Reading a nanobody interface on an AlpA family regulatory protein

The surface covered by the binder is mostly helical, with a stretch of strand and a few loop residues alongside, and it mixes hydrophobic side chains with polar and charged ones. It belongs to an AlpA family phage regulatory protein from Neisseriaceae, and the binder is a nanobody of 120 residues.

Target sequence: MENISIRMLRLPDVMAVTGLSRAAIYAKNNPKDKARFDADFPQRVQLSANAVAWPSDGLQAWLDKRIAASRKQHQQGAAA

Starting nanobody: QVQLQESGGGLVQAGGSLRLSCAASGSISSRTLMGWYRQAPGKQRELLASIWIAGLERYADSVKDRFTISRDNAKNTVYLQINSLKPEDTAVYYCNSGNFTNGIVVEDYWGQGTQVTVSS

Predicted structure:
């Protein structure tokens, strides 16, 4: 069972958590941008006509994958 | 560069509680992610809890009802309150801090660890 509260994060919080620019975040959501689209990155949700947000659970999952990959590369390859 | 120092470990009877502290040598207010891990002998290091710069907390299922993470940016310290301890919680507990730049993990720092031993 998971009792994690899901929060809807607005763009400034998504930028702060990921270290990504506004342009990079929107590119990850855009399947027409073949070079930068990222199917693992959470899709934004329309909250109202003029407001979007990203769900925190999807963003946390995306970050966990990147942390795990970074640490496995460090332990297995030791490419300093 | 941030150096991390854990404290608050020790020997405790089952059912007891401890509060672990992770003191940072520099500001943690801008650190994207702070976390607590543990590793028992012969086992893989496991994530217990993390706290993000946006204030989101995440817990492993095995500990979510017993452990609480918090951060005090003014003191540059992250805490892990560990309650209702069981012998299987015996391990070295590590503090971790990471940042992201361009979606890449950078500045991945670890403390030396603090031993928690739970007797029956």
């Amino acid at each position: 069972m998971e009792n994690i509260s899901i929060r809807m994060l607005r763009l400034p919080d998504v930028m702060a958590v990921t270290g990504l620019s506004r342009a990079a975040i929107y590119a990850k959501n855009n399947p027409k941008d073949k070079a930068r689209f990222d199917a693992d990155f959470p899709q934004r949700v329309q909250l109202s006509a003029n407001a979007v947000a990203w769900p925190s659970d999807g963003l946390q999952a995306w970050l966990d994958k990147r942390i795990a990959a970074s640490r496995k590369q460090h332990q297995q390859g030791a490419a300093a | 560069q941030v150096q991390l120092q854990e404290s608050g470990g020790g020997l405790v009877q089952a059912g007891g509680s401890l509060r672990l502290s992770c003191a940072a040598s520099g500001s943690i207010s801008s650190r994207t992610l702070m976390g607590w891990y543990r590793q028992a002998p012969g086992k893989q290091r496991e994530l217990l809890a993390s706290i993000w710069i946006a204030g989101l907390e995440r817990y492993a299922d095995s500990v979510k009802d017993r452990f609480t993470i918090s951060r005090d940016n003014a003191k540059n310290t992250v805490y892990l309150q560990i309650n209702s301890l069981k012998p299987e919680d015996t391990a070295v507990y590590y503090c971790n801090s990471g940042n992201f730049t361009n979606g890449i993990v950078v500045e991945d720092y670890w403390g030396q660890g603090t031993q928690v031993t739970v007797s029956s």

Numbering runs sequentially along each chain, with no antibody scheme. Every structure here is computed, and every verdict on binding is a prediction drawn from a modelled interface, with nothing measured. Each mutant is made from the running best and compared with it. At first that is the starting design, which the model cannot place on the target with confidence.

When it comes to L56P+G103R, in CDR2 and CDR3, predicted binding gets worse. Neither parent nor mutant has a reliable pose, so no contacts can explain the result. Both edits restrict the backbone, but we cannot say whether that matters, or for which one.

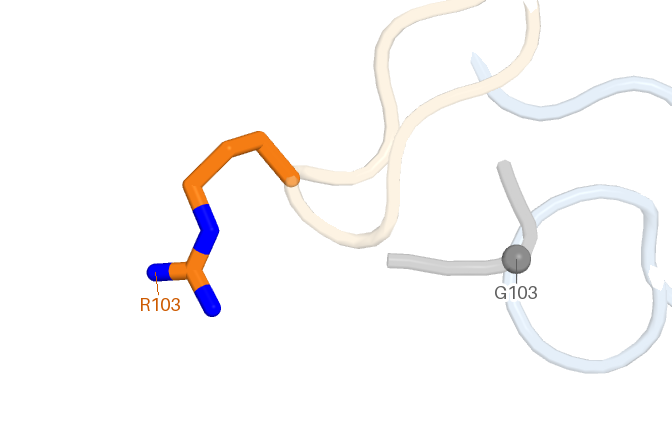
G103R, with the old binder laid onto the new pose and no target residue near enough to draw; close-ups show old side chains in gray, new ones in orange and target residues in blue. Dashes in these pictures mark polar contacts in a single prediction; the text follows the consensus of the predictions, so the two can differ.

Due to G98F, in CDR3, the modelled interaction is reinforced. A confident pose appears, with the new ring resting against target I67. Glycine has no side chain to offer this helical isoleucine, so the added hydrophobic contact plausibly helps settle the complex. This mutant becomes the running best.

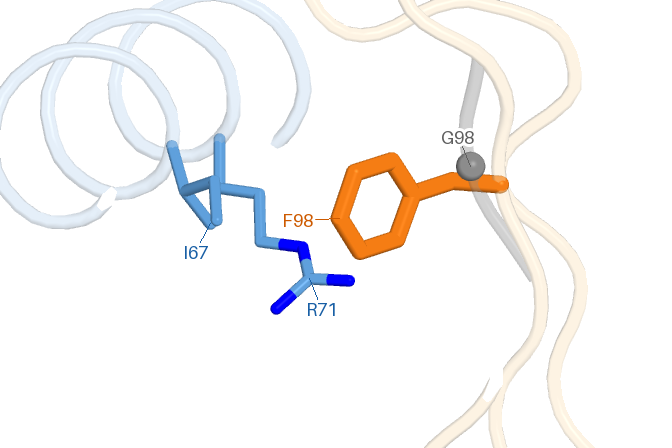
G98F near target I67 and R71.

In the L56I+D108G mutant, the predicted bond with the target is much weaker than in the running best. Binder L56 had lain against target R7, L9 and S56, while D108 in CDR3 formed a salt bridge with target R71. Now the pose is uncertain. Removing the charge is a reasonable suspect, but the reshaped side chain at 56 could also contribute.

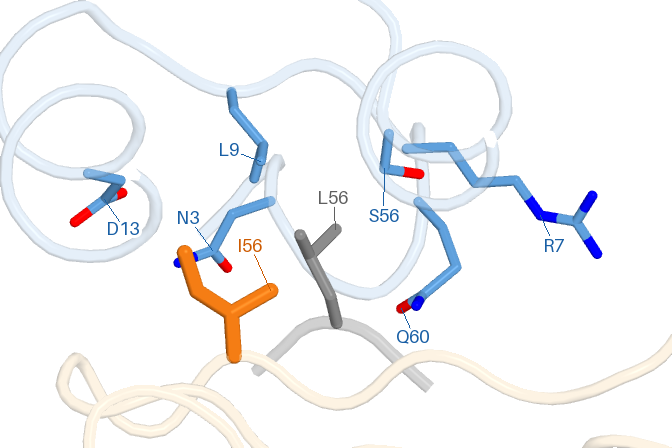
L56I among target N3, R7, L9, D13, S56 and Q60.

The W52L mutant's affinity is estimated to be close to that of the running best. This CDR2 tryptophan reaches target V17, Q60 and L63, whereas leucine keeps only V17. A smaller hydrophobic group apparently suffices here, but with nothing gained, W52 stays.

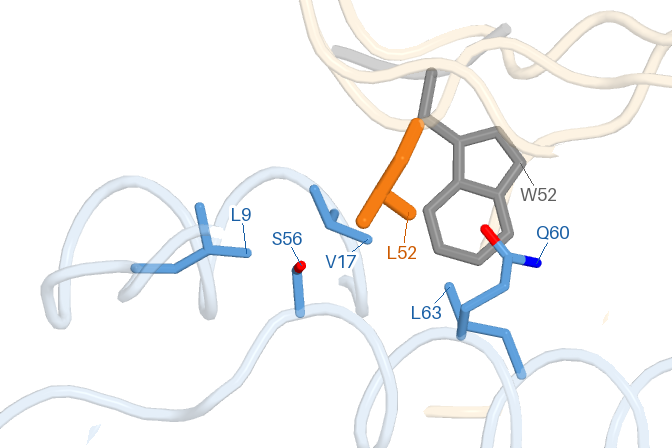
W52L with target L9, V17, S56, Q60 and L63.

The model says F100K greatly weakens the interface. In CDR3, F100 sits against target T18, L63, R66 and I67, and with lysine there is no dependable pose. A positive charge is probably costly on this largely nonpolar patch, especially beside an arginine.

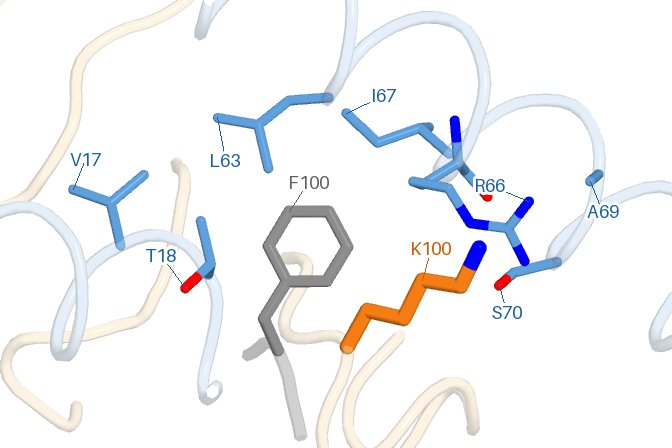
F100K, laid onto the earlier design's pose, with target V17, T18, L63, R66, I67, A69 and S70.

For F98Y+N102I, we'd expect binding to be far weaker than the running best's. Before the edits, F98 touches target I67, and N102 in CDR3 makes a backbone-to-backbone hydrogen bond with target G19. Afterwards the binder cannot be placed confidently, and this pair alone does not tell us how to divide the loss.

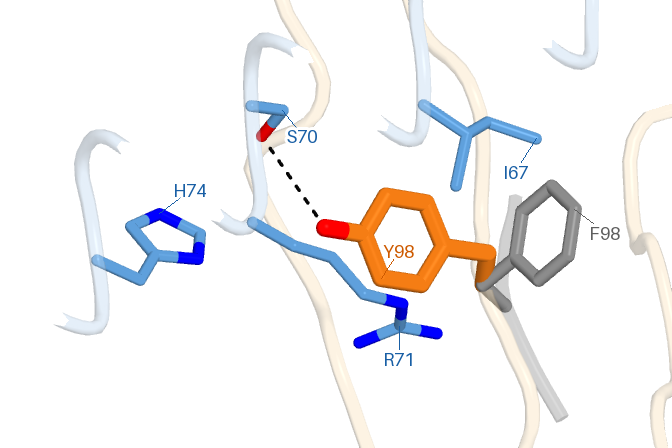
F98Y near target I67, S70, R71 and H74.

With G55E+F100I, predicted binding stays about where it was. Position 55 in CDR2 only grazes target R7, whether it is glycine or glutamate, and no salt bridge forms. I100 holds target T18 and L63 but gives up R66 and I67, while binder V105 picks up R66. The patch seems to accept another hydrophobic shape. Neither edit is kept.

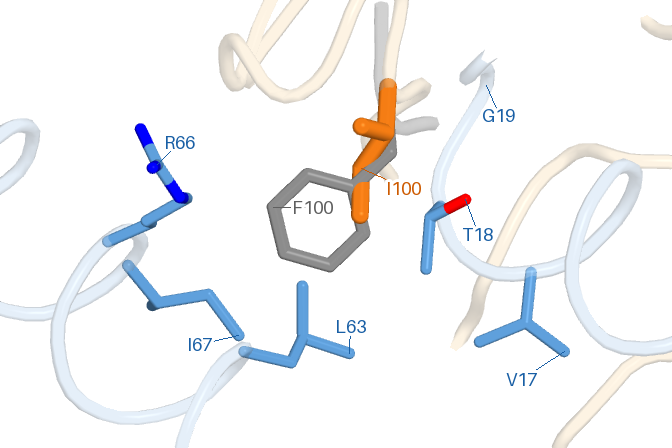
F100I with target V17, T18, G19, L63, R66 and I67.

Due to R58T, the modelled interaction is undermined. This CDR2 arginine lies along target Q60 and forms a salt bridge with target D64, and the threonine mutant has no trustworthy pose. Threonine is short and neutral, so it likely cannot supply either the reach or the charge.

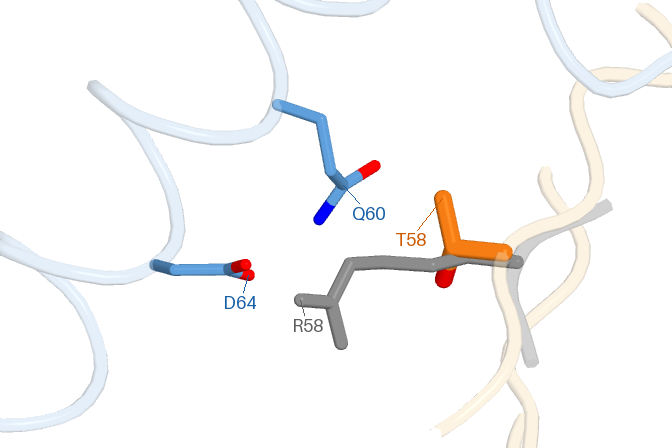
R58T beside target Q60 and D64.

In the N102T mutant, the bond with the target is computed to be weaker than in the running best, and the pose becomes uncertain. The original hydrogen bond to target G19 uses only backbone atoms, so the contacts do not directly explain this. Perhaps asparagine allows a loop shape that β-branched residues, such as threonine and the earlier isoleucine, disfavor.

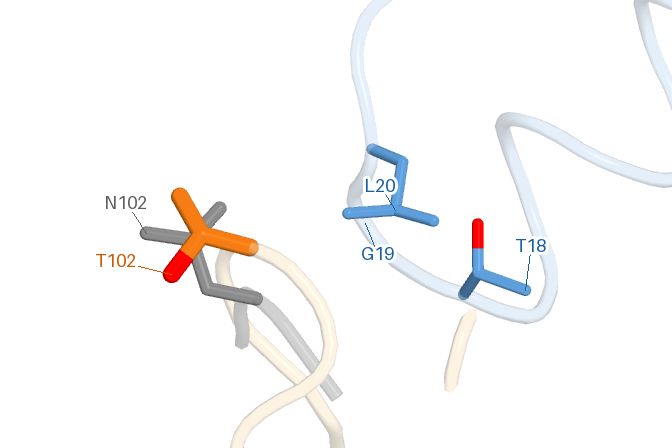
N102T near target T18, G19 and L20.

Taken alone, F98Y gives an estimated affinity lower than that of the running best. The ring had contacted target I67, and adding one hydroxyl costs the confident pose. There may be no room or polar partner for that group. The drop is smaller than with F98Y+N102I, suggesting that N102I added harm of its own.

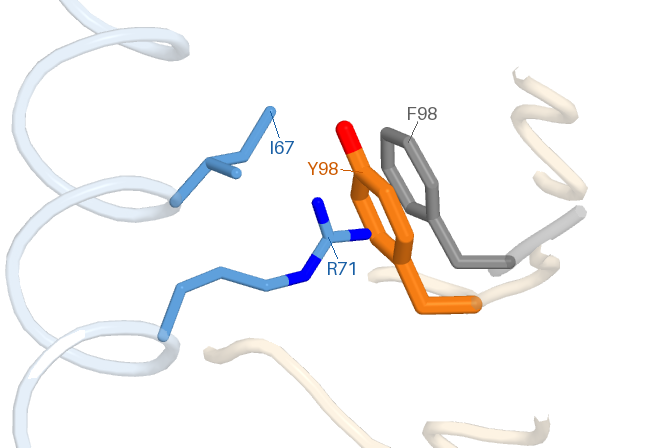
F98Y beside target I67 and R71.

The model says F100R sharply weakens the interface. The phenylalanine's contacts with target T18, L63, R66 and I67 give way to an unreliable pose. Arginine echoes lysine, which supports the inference that this patch resists a positive charge.

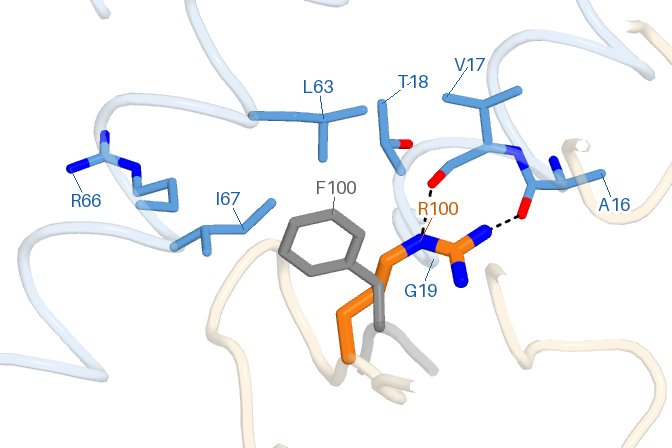
F100R with target A16, V17, T18, G19, L63, R66 and I67.

For F100L+I104S, we'd expect binding on par with the running best's. L100 retains only target T18, while binder F98 gains a contact with target R71. Position 104 in CDR3 stays peripheral: isoleucine skims target S70, and serine skims R66 and S70. A hydrophobic residue at 100 again seems adequate, and the running best is unchanged.

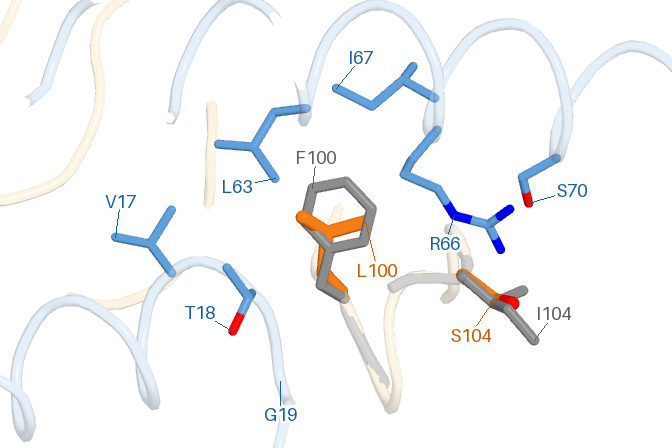
F100L and I104S with target V17, T18, G19, L63, R66, I67 and S70.

Now, when it comes to R58N, predicted binding gets worse. A firm pose with arginine contacting target Q60 and D64 is again replaced by a doubtful one. Asparagine can form hydrogen bonds, as threonine can, so polarity alone appears to be no substitute for a long, positive side chain.

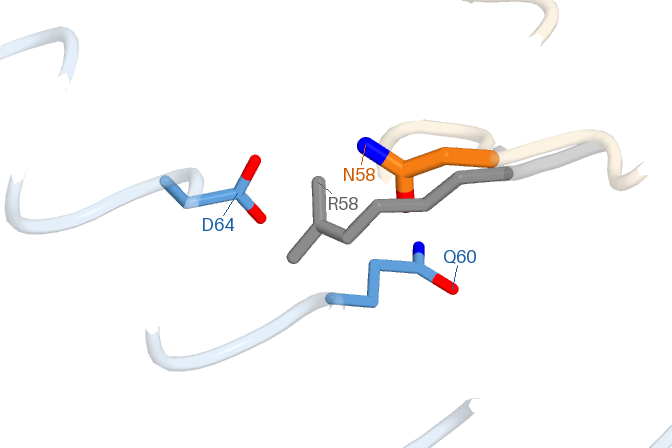
R58N beside target Q60 and D64.

Due to V105L, in CDR3, the modelled interaction is strongly reinforced. Valine packs against target I67 and S70, with a backbone hydrogen bond to S70. Leucine lacks that bond in this model, but keeps both packing contacts and extends to target R71. One extra carbon probably lets it cover more of the helix, including the nonpolar stem of the arginine. This is the new running best.

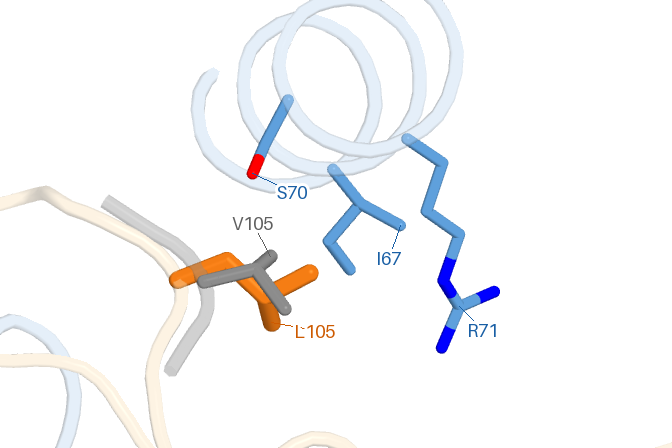
V105L against target I67, S70 and R71.

In the R31E mutant, the predicted bond with the target is weaker than in the running best. This CDR1 arginine leans on target A16 and hydrogen-bonds to its backbone. Glutamate keeps only the packing, presumably because it cannot donate a hydrogen to a backbone carbonyl.

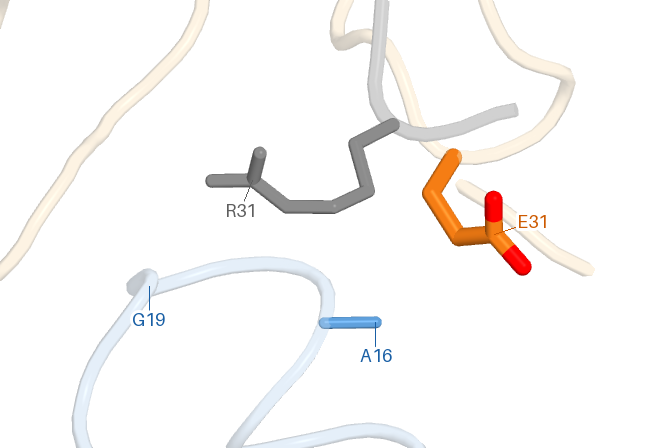
R31E near target A16 and G19.

The F98G+F100M mutant's affinity is estimated to be higher than that of the running best. Position 98 lets go of target I67, and position 100 shifts from target T18, L63 and I67 to V17 and T18. Elsewhere, binder T32 gains target V17, W52 gains I67, and A54 gains D13, while binder R31 loses its packing on A16 and L105 its packing on S70. The binder seems to reseat itself, with W52 covering the isoleucine that both phenylalanines have left. Neither edit can be credited alone, and both are carried forward.

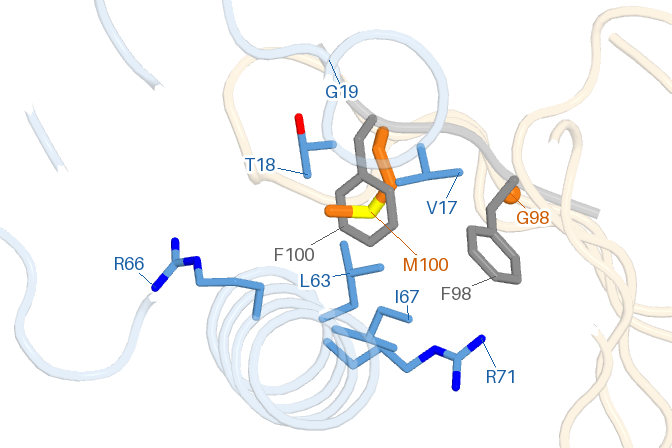
F100M and F98G with target V17, T18, G19, L63, R66, I67 and R71.

The model says I104F weakens the interface. Isoleucine only brushes target R66 and S70, while phenylalanine settles against S70 and Q73. The contacts do not explain the loss, though a large ring may be poorly suited to this polar edge. More contact need not mean a better design.

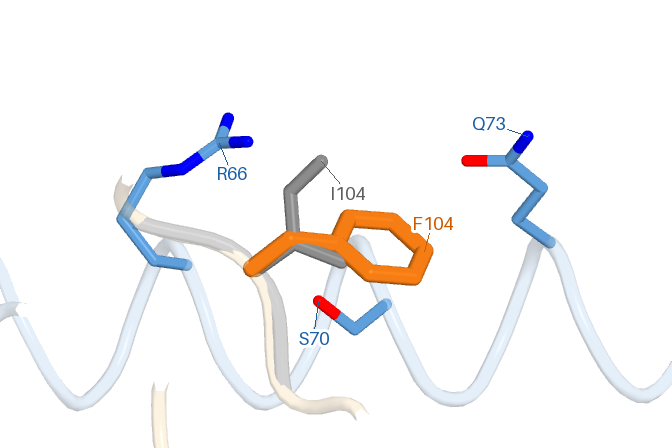
I104F near target R66, S70 and Q73.

For A54I+E107D, we'd expect binding to match the running best's, more or less. In CDR2, I54 preserves alanine's backbone hydrogen bond to target R7 and its contact with D13, and adds L9 and V17. However, binder I53 loses V17 and L56 loses L9, so the larger side chain seems merely to take over from its neighbors. Position 107 in CDR3 has no lasting target contact in either form. The edits are not retained.

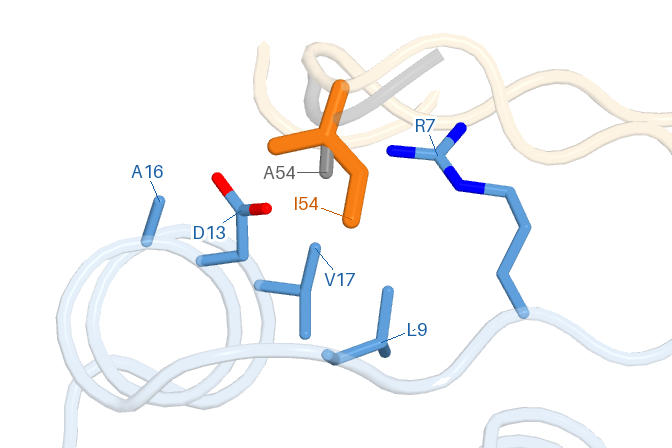
A54I with target R7, L9, D13, A16 and V17.

When it comes to G98F, now in a binder carrying M100 and L105, predicted binding gets much worse. The ring returns to target I67, while binder W52 leaves I67 for target L9 and L59. Binder T32 and I53 both lose target V17, and R31 regains A16. The ring apparently displaces W52 and disturbs the reseated interface. The edit that helped the starting design hurts here, so its value depends on the surrounding residues.

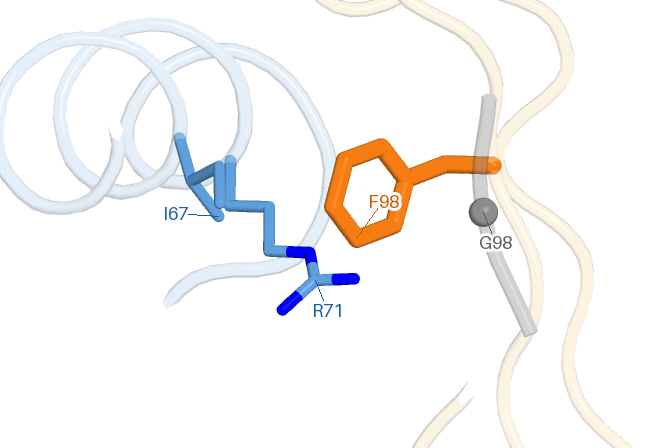
G98F, in the binder with M100 and L105, near target I67 and R71.

The overall best is therefore the design reached with F98G+F100M. It differs from the start only by F100M+V105L, yet it has a confident modelled interface and is predicted to bind far better.

Final nanobody: QVQLQESGGGLVQAGGSLRLSCAASGSISSRTLMGWYRQAPGKQRELLASIWIAGLERYADSVKDRFTISRDNAKNTVYLQINSLKPEDTAVYYCNSGNMTNGILVEDYWGQGTQVTVSS

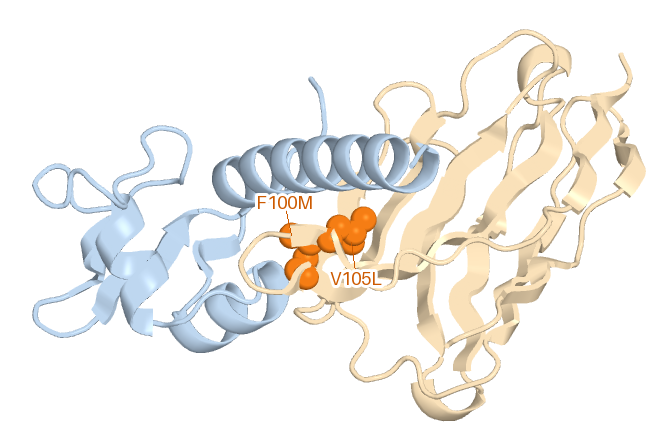
The final complex, with the target in pale blue, the binder in pale orange and side chains that differ from the start as orange spheres.

What the predictions favor on this target is hydrophobic cover for V17, T18, L63 and I67, supplied by binder W52, I53, M100 and L105 with help from T32. Leucine at 105 gives the clearest lasting gain from a single edit. Position 100 takes several nonpolar side chains, and methionine there is best paired with glycine at 98. Binder L56 covers target R7 and L9.

Around this core, the modelled interface uses complementary charges and hydrogen bonds. Binder R58 meets target Q60 and D64, and should stay long and positive. Target R71 is held by binder D108, Y37, N96 and W110, and binder K64 pairs with target E2, although binder D61 puts a like charge nearby. Binder A54, N102, G103 and L105 make backbone hydrogen bonds, so loop shape probably matters too.

The predictions argue against a positive charge at binder position 100, short neutral residues at 58, glutamate at 31, β-branching at 102, phenylalanine at 104 and tyrosine at 98. Once M100 and L105 are in place, they also argue against phenylalanine at 98.